Editing a minibinder against a streptococcal STAS-like protein

The target is a STAS-like domain-containing protein from Streptococcus.

Target sequence: MGTLIVKDIIESTLATTRDKGEKFFPYLKEQVDCYENVYIDFTGIKRIIPSFVNTGIAPLLEYMTREELERKLIYLPNDISSVFLTVISDSFDNTLKAINEGIRTDIEKDNH

Starting binder sequence: SDDEDMIGLVELLRYLAARLARAPPSDRNRRLLREARDLRAAAKRVYRRKARGEDPGADETMDRIADEMERLFLEARR

All structures and effects on binding here are computed predictions, not measurements.

Round 1 is E4S, in the binder's first helix. Predicted binding by this variant trails that of the starting design, which remains the running best. Binder Glu4 rests against target Leu14, hydrogen-bonds to Thr16 and forms a salt bridge with Lys20. Serine is short and uncharged, so it probably cannot replace these contacts, though the variant cannot be placed reliably on the target.

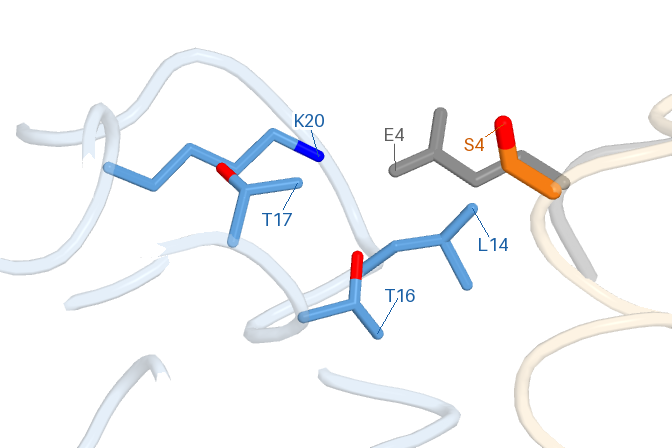
E4S, with the old side chain in gray, the new one in orange, and target Leu14, Thr16, Thr17 and Lys20 in blue. Throughout, dashed lines are the polar contacts of just the one model drawn; the text follows the consensus of the predictions, so the two can differ.

In round 2, D5W+L74H makes predicted binding much weaker. Binder Asp5 lies against target Leu14, Lys46 and Arg47 and pairs with both positive charges, while Leu74, in the binder's third helix, only grazes target Ser82. No dependable bound structure emerges. Trading the acid for a bulky neutral ring is a plausible cause, but the two edits are not separated.

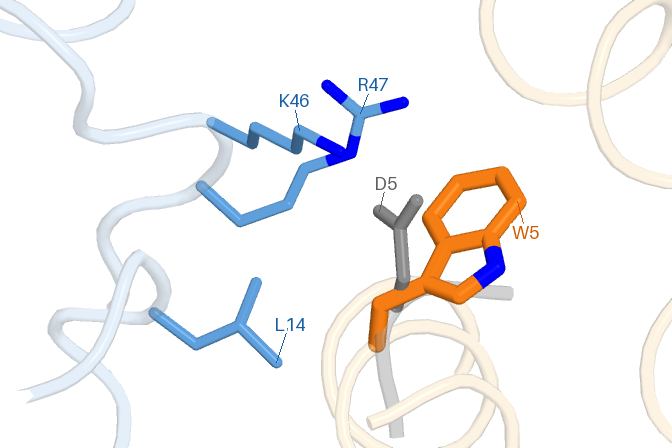
D5W with target Leu14, Lys46 and Arg47.

Round 3 is the L9W variant. Predicted verdict: a severely impaired binder. Leu9, in the binder's first helix, sits against target Arg47, whose side chain offers a nonpolar stretch as well as a charge. Tryptophan may be too large for this spot, although the modelled complex is too uncertain to show a clash.

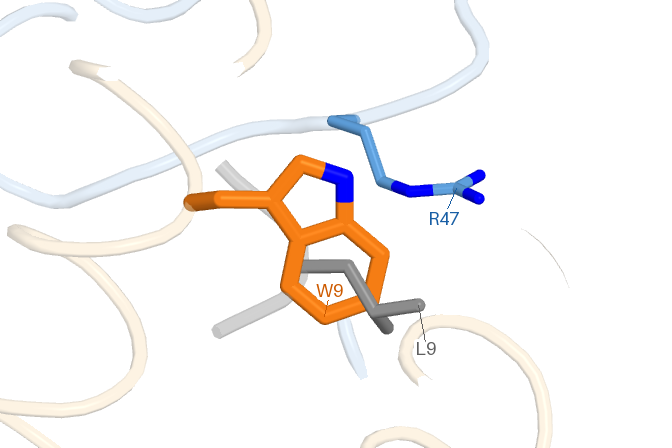
L9W with target Arg47.

With E4F+R77S in round 4, predicted binding gets much worse. Phenylalanine removes the acid that binder Glu4 presents to target Thr16 and Lys20. Serine shortens binder Arg77, a third-helix residue that brushes target Ser82, Leu85 and Thr86. The variant finds no convincing position on the target, and either edit could be responsible.

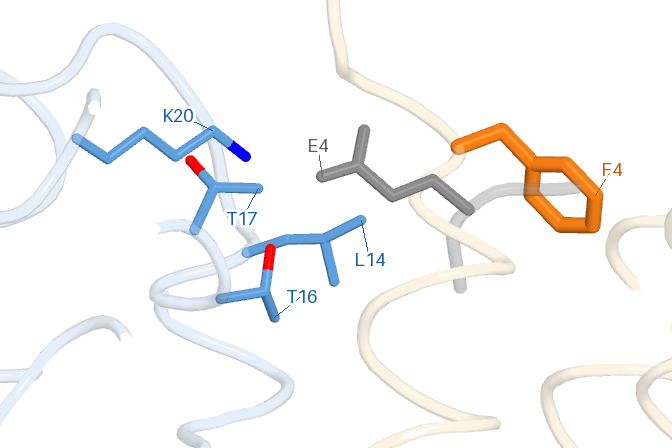
E4F with target Leu14, Thr16, Thr17 and Lys20.

In round 5, predicted binding by the N29T variant resembles that of the running best, and the edit is not kept. Position 29 lies in the binder's second helix, where neither asparagine nor threonine makes lasting contact with the target, which probably explains the lack of effect.

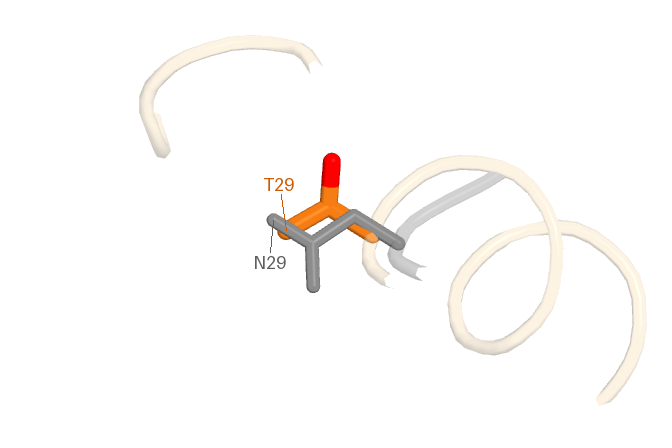
N29T, with no target residue near enough to draw.

In round 6, L9Q makes modelled binding weaker. Glutamine puts a polar amide where binder Leu9 meets target Arg47, and the resulting arrangement is uncertain. Taken with the tryptophan result, this suggests that both size and nonpolar character matter here.

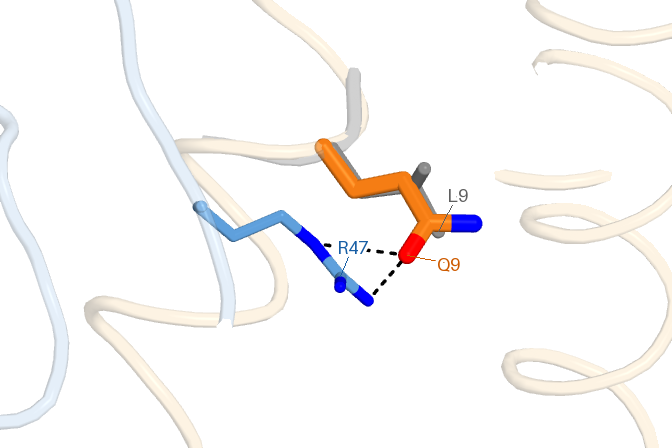
L9Q with target Arg47.

Round 7 is the D5E variant. Predicted verdict: an impaired binder. Binder Glu5 keeps the contact with target Leu14 and the salt bridges to Lys46 and Arg47, but no longer packs against those two side chains. New contacts elsewhere, binder Glu11 on target Ile49 and binder Arg19 on target Asp90, do not compensate. Charge alone seems insufficient, and the shorter aspartate probably fits more snugly.

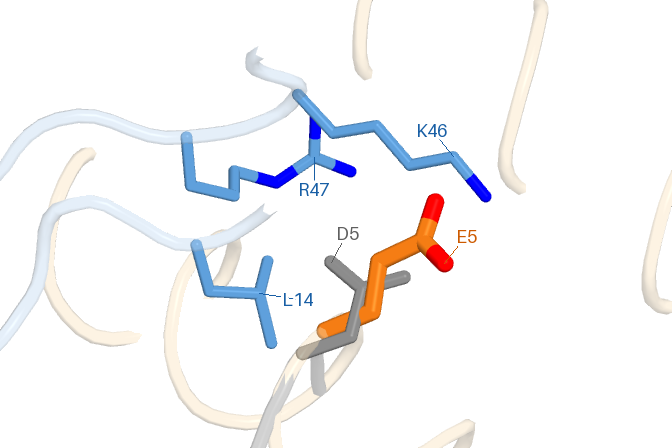
D5E with target Leu14, Lys46 and Arg47.

When it comes to G8A in round 8, predicted binding gets much better, and this variant becomes the running best. Gly8, in the binder's first helix, hardly reaches target Ile49, whereas alanine's methyl group settles against both Arg47 and Ile49. It probably fills a small gap, and alanine's greater preference for helices may also steady this segment.

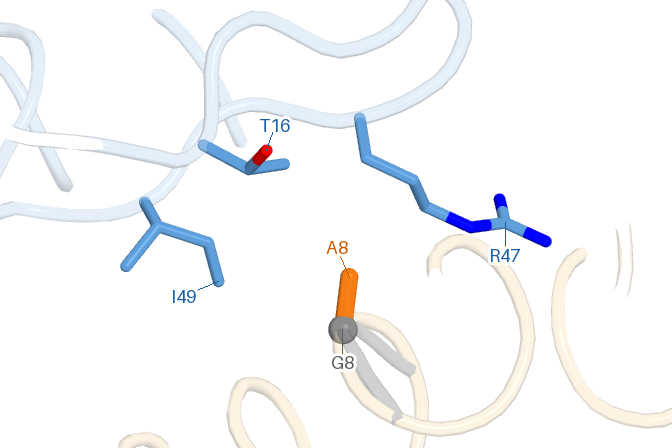
G8A with target Thr16, Arg47 and Ile49.

In round 9, predicted binding by the M69K+E70D variant falls far behind that of the running best. Both positions are in the binder's third helix near target Val83, which Met69 touches lightly and Glu70 packs against. A new charge near this nonpolar residue could be costly, as could the shorter acid, but there is no trustworthy structure to tell them apart.

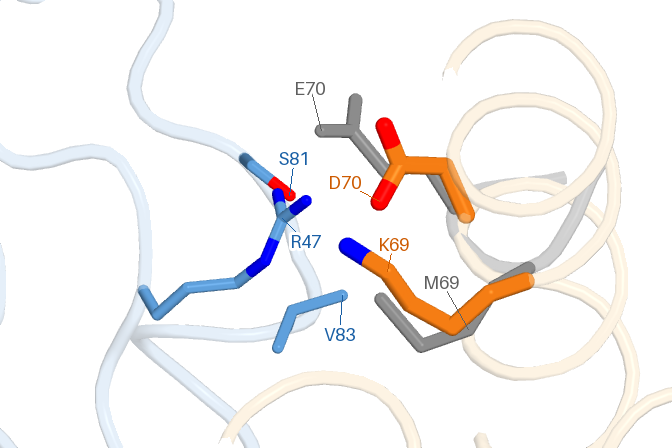
M69K+E70D with target Arg47, Ser81 and Val83.

In round 10, L9F+R19M makes predicted binding much weaker. Binder Arg19, in the first helix, leans on target Thr86 and forms a salt bridge with Asp90, which neutral methionine cannot do. Phenylalanine meanwhile puts a rigid ring where binder Leu9 meets target Arg47. Both edits may hurt, and how this variant would sit is unresolved.

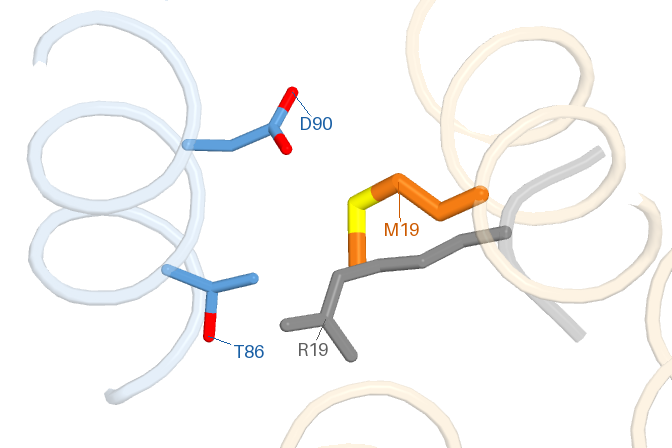
R19M with target Thr86 and Asp90.

Round 11 is the A8N variant. Predicted verdict: a greatly impaired binder. Where binder Ala8 contacts target Arg47 and Ile49, asparagine contacts Thr16 and Arg47, and binder Asp5 loses its packing on target Leu14. The larger, polar side chain appears to suit the space beside Ile49 poorly and to disturb a neighbor.

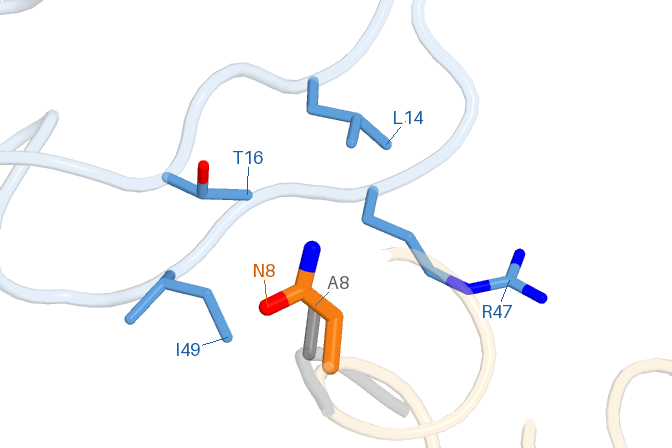
A8N with target Leu14, Thr16, Arg47 and Ile49.

With R77L in round 12, predicted binding gets worse. Leucine packs against target Thr86, in place of binder Arg77's light contacts with Ser82, Leu85 and Thr86. A backbone hydrogen bond between binder Leu74 and target Ser82 also disappears. The long, polar arginine may seat this end of the helix better than a local nonpolar contact does.

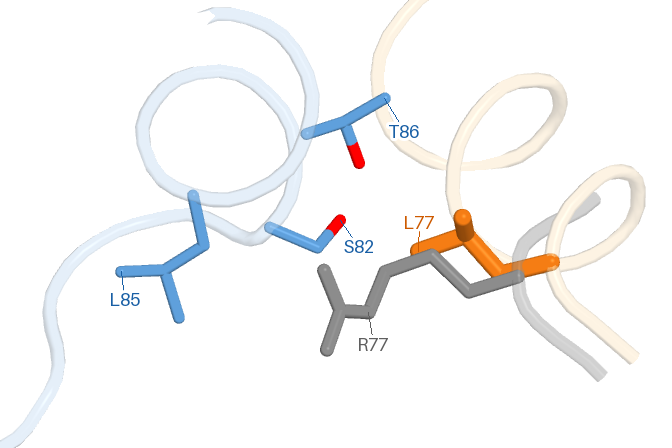
R77L with target Ser82, Leu85 and Thr86.

In round 13, predicted binding by the A66S variant surpasses that of the running best, so the edit is carried forward with G8A. Ala66, in the binder's third helix, only skims target Arg47, while serine hydrogen-bonds to it. The gain probably comes from adding a polar partner, with little extra bulk, to an arginine that the first helix already holds.

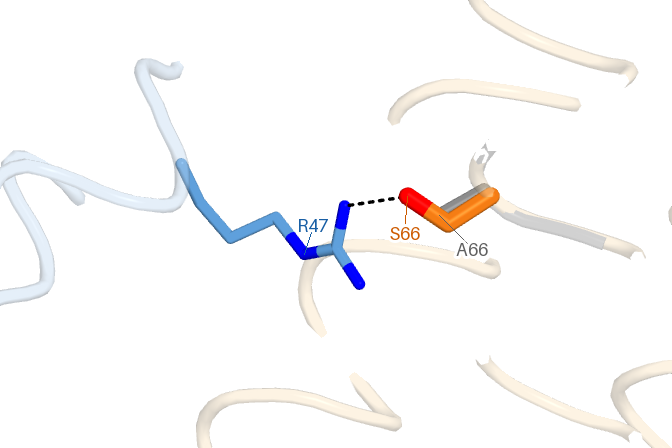
A66S with target Arg47.

In round 14, E70D leaves predicted binding about the same and is not kept. In the running best, binder Glu70 hydrogen-bonds to target Ser81, whereas aspartate makes only glancing contact with Ser81 and Val83. That bond therefore seems dispensable. This casts suspicion on M69K in round 9, although the binder in that round lacks Ser66.

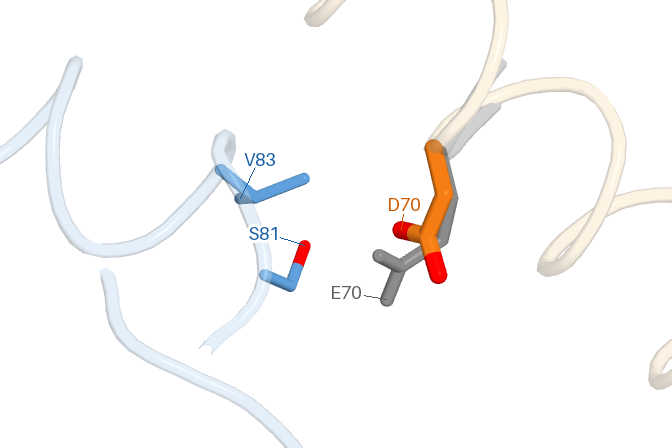
E70D with target Ser81 and Val83.

Round 15 is the A8L variant. Predicted verdict: a severely impaired binder. Leucine keeps alanine's contacts with target Arg47 and Ile49 and adds Leu14 and Thr16. However, binder Asp5 comes off target Leu14, and the hydrogen bonds from binder Leu74 to target Ser82 and binder Arg77 to target Thr86 are lost. The extra bulk probably shifts the whole binder, so more local contact need not mean a better interface.

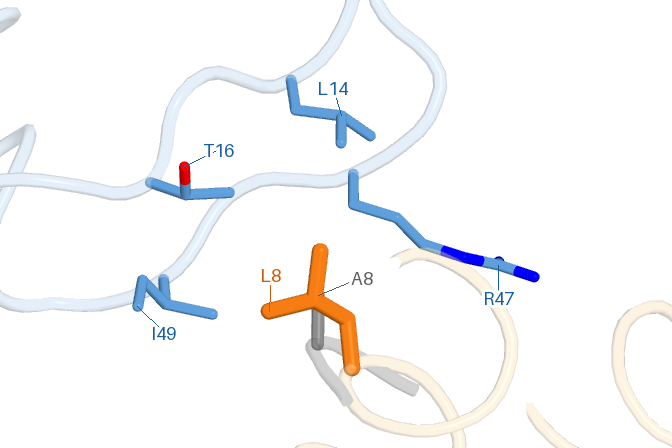
A8L with target Leu14, Thr16, Arg47 and Ile49.

As for L9M in round 16, predicted binding gets worse. Binder Met9 lies against target Arg47 just as leucine does, so the contacts do not explain the drop. Since aromatic and polar replacements also fare poorly, leucine's compact, branched shape may be what counts.

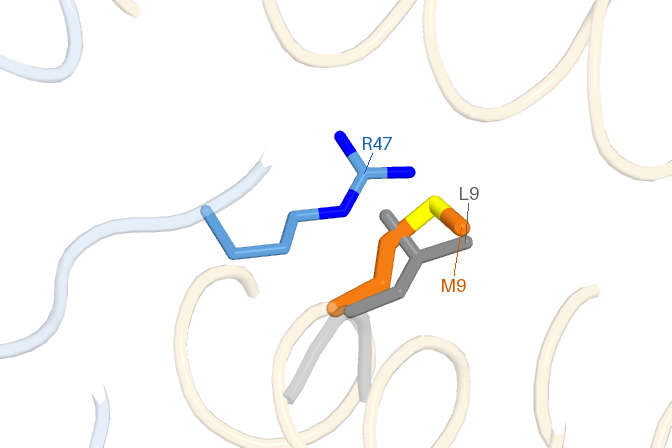
L9M with target Arg47.

In round 17, predicted binding by the R40H+L74A variant exceeds that of the running best, and both edits are kept. Position 40, in the binder's second helix, has no persistent target contact before or after. Binder Leu74 packs against target Ser82 and shares a backbone hydrogen bond with it, while alanine scarcely reaches it. This loss of contact does not account for the gain, and neither edit can be credited alone.

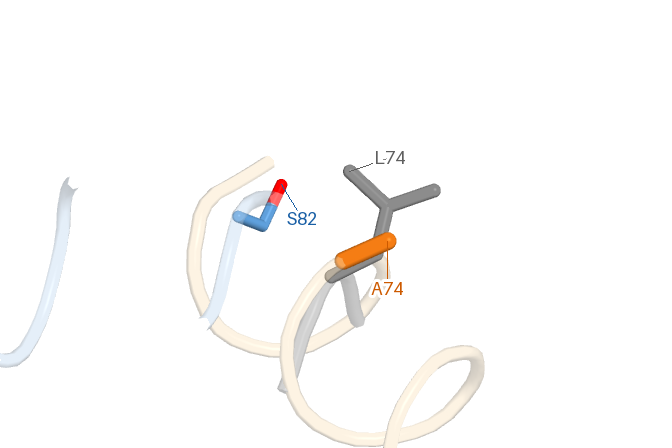
L74A with target Ser82.

In round 18, E4K+M69S makes predicted binding much weaker. Binder Glu4 at this stage packs only on target Leu14, which lysine merely grazes, and binder Ser69 gives up methionine's faint contacts with target Arg47 and Val83. Binder Asp5, Tyr15 and Arg77 also lose packing on target Lys46, Val87 and Ser82, respectively. A positive charge near target Lys20 may be unfavorable, or methionine may help support the binder's helices, but the effects are not separated.

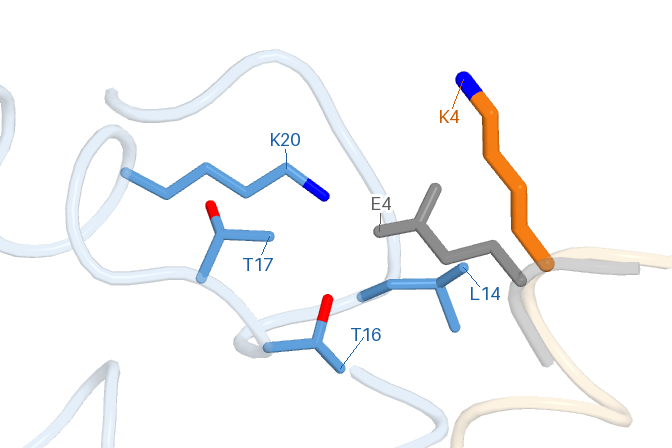
E4K with target Leu14, Thr16, Thr17 and Lys20.

The best design overall is that of round 17, carrying G8A+R40H+A66S+L74A. It is predicted to bind far better than the start, and its interface is modelled with confidence.

Final binder sequence: SDDEDMIALVELLRYLAARLARAPPSDRNRRLLREARDLHAAAKRVYRRKARGEDPGADETMDRISDEMERLFAEARR

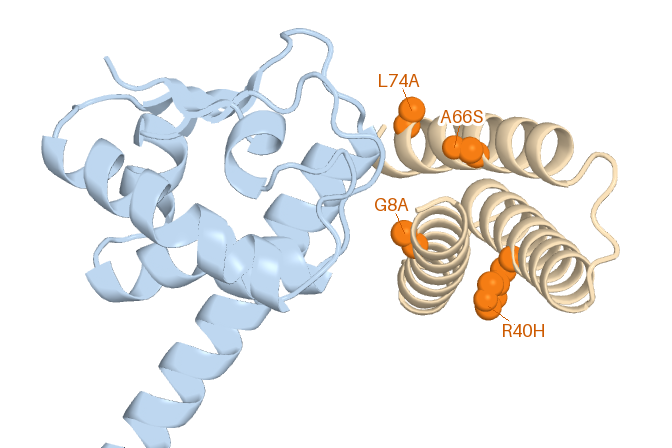
The final complex, with the target in pale blue, the binder in pale orange and the side chains that differ from the start as orange spheres.

The predictions favor a binder whose first and third helices surround the target's loop residue Arg47. On the binder, this means aspartate at position 5 to pair with target Lys46 and Arg47, alanine at 8 for a close fit, leucine at 9 for packing and serine at 66 for a hydrogen bond. Glutamate is preferred at binder position 4, beside target Leu14. Both gains traceable to a single edit come from very small additions next to target Arg47.

Across the rest of the modelled interface, binder Leu12 covers target Ile49 and Val83, and binder Phe73 covers Val83 and Thr86. Binder Tyr15 lies on target Pro50 and Val87 and joins binder Arg19 in polar contacts with target Asp90. None of these four is edited alone, so the case for them rests mainly on the structure. Arginine is favored over leucine at binder position 77, while 70 accepts either acid and 74 accepts alanine, at least alongside His40.

The predictions disfavor side chains larger than alanine at binder position 8, aromatic, polar or more flexible replacements for Leu9, and a longer acid at 5. Every variant that removes the binder's Glu4, Arg19 or Met69 also fares worse, though the evidence for the latter two comes only from paired edits.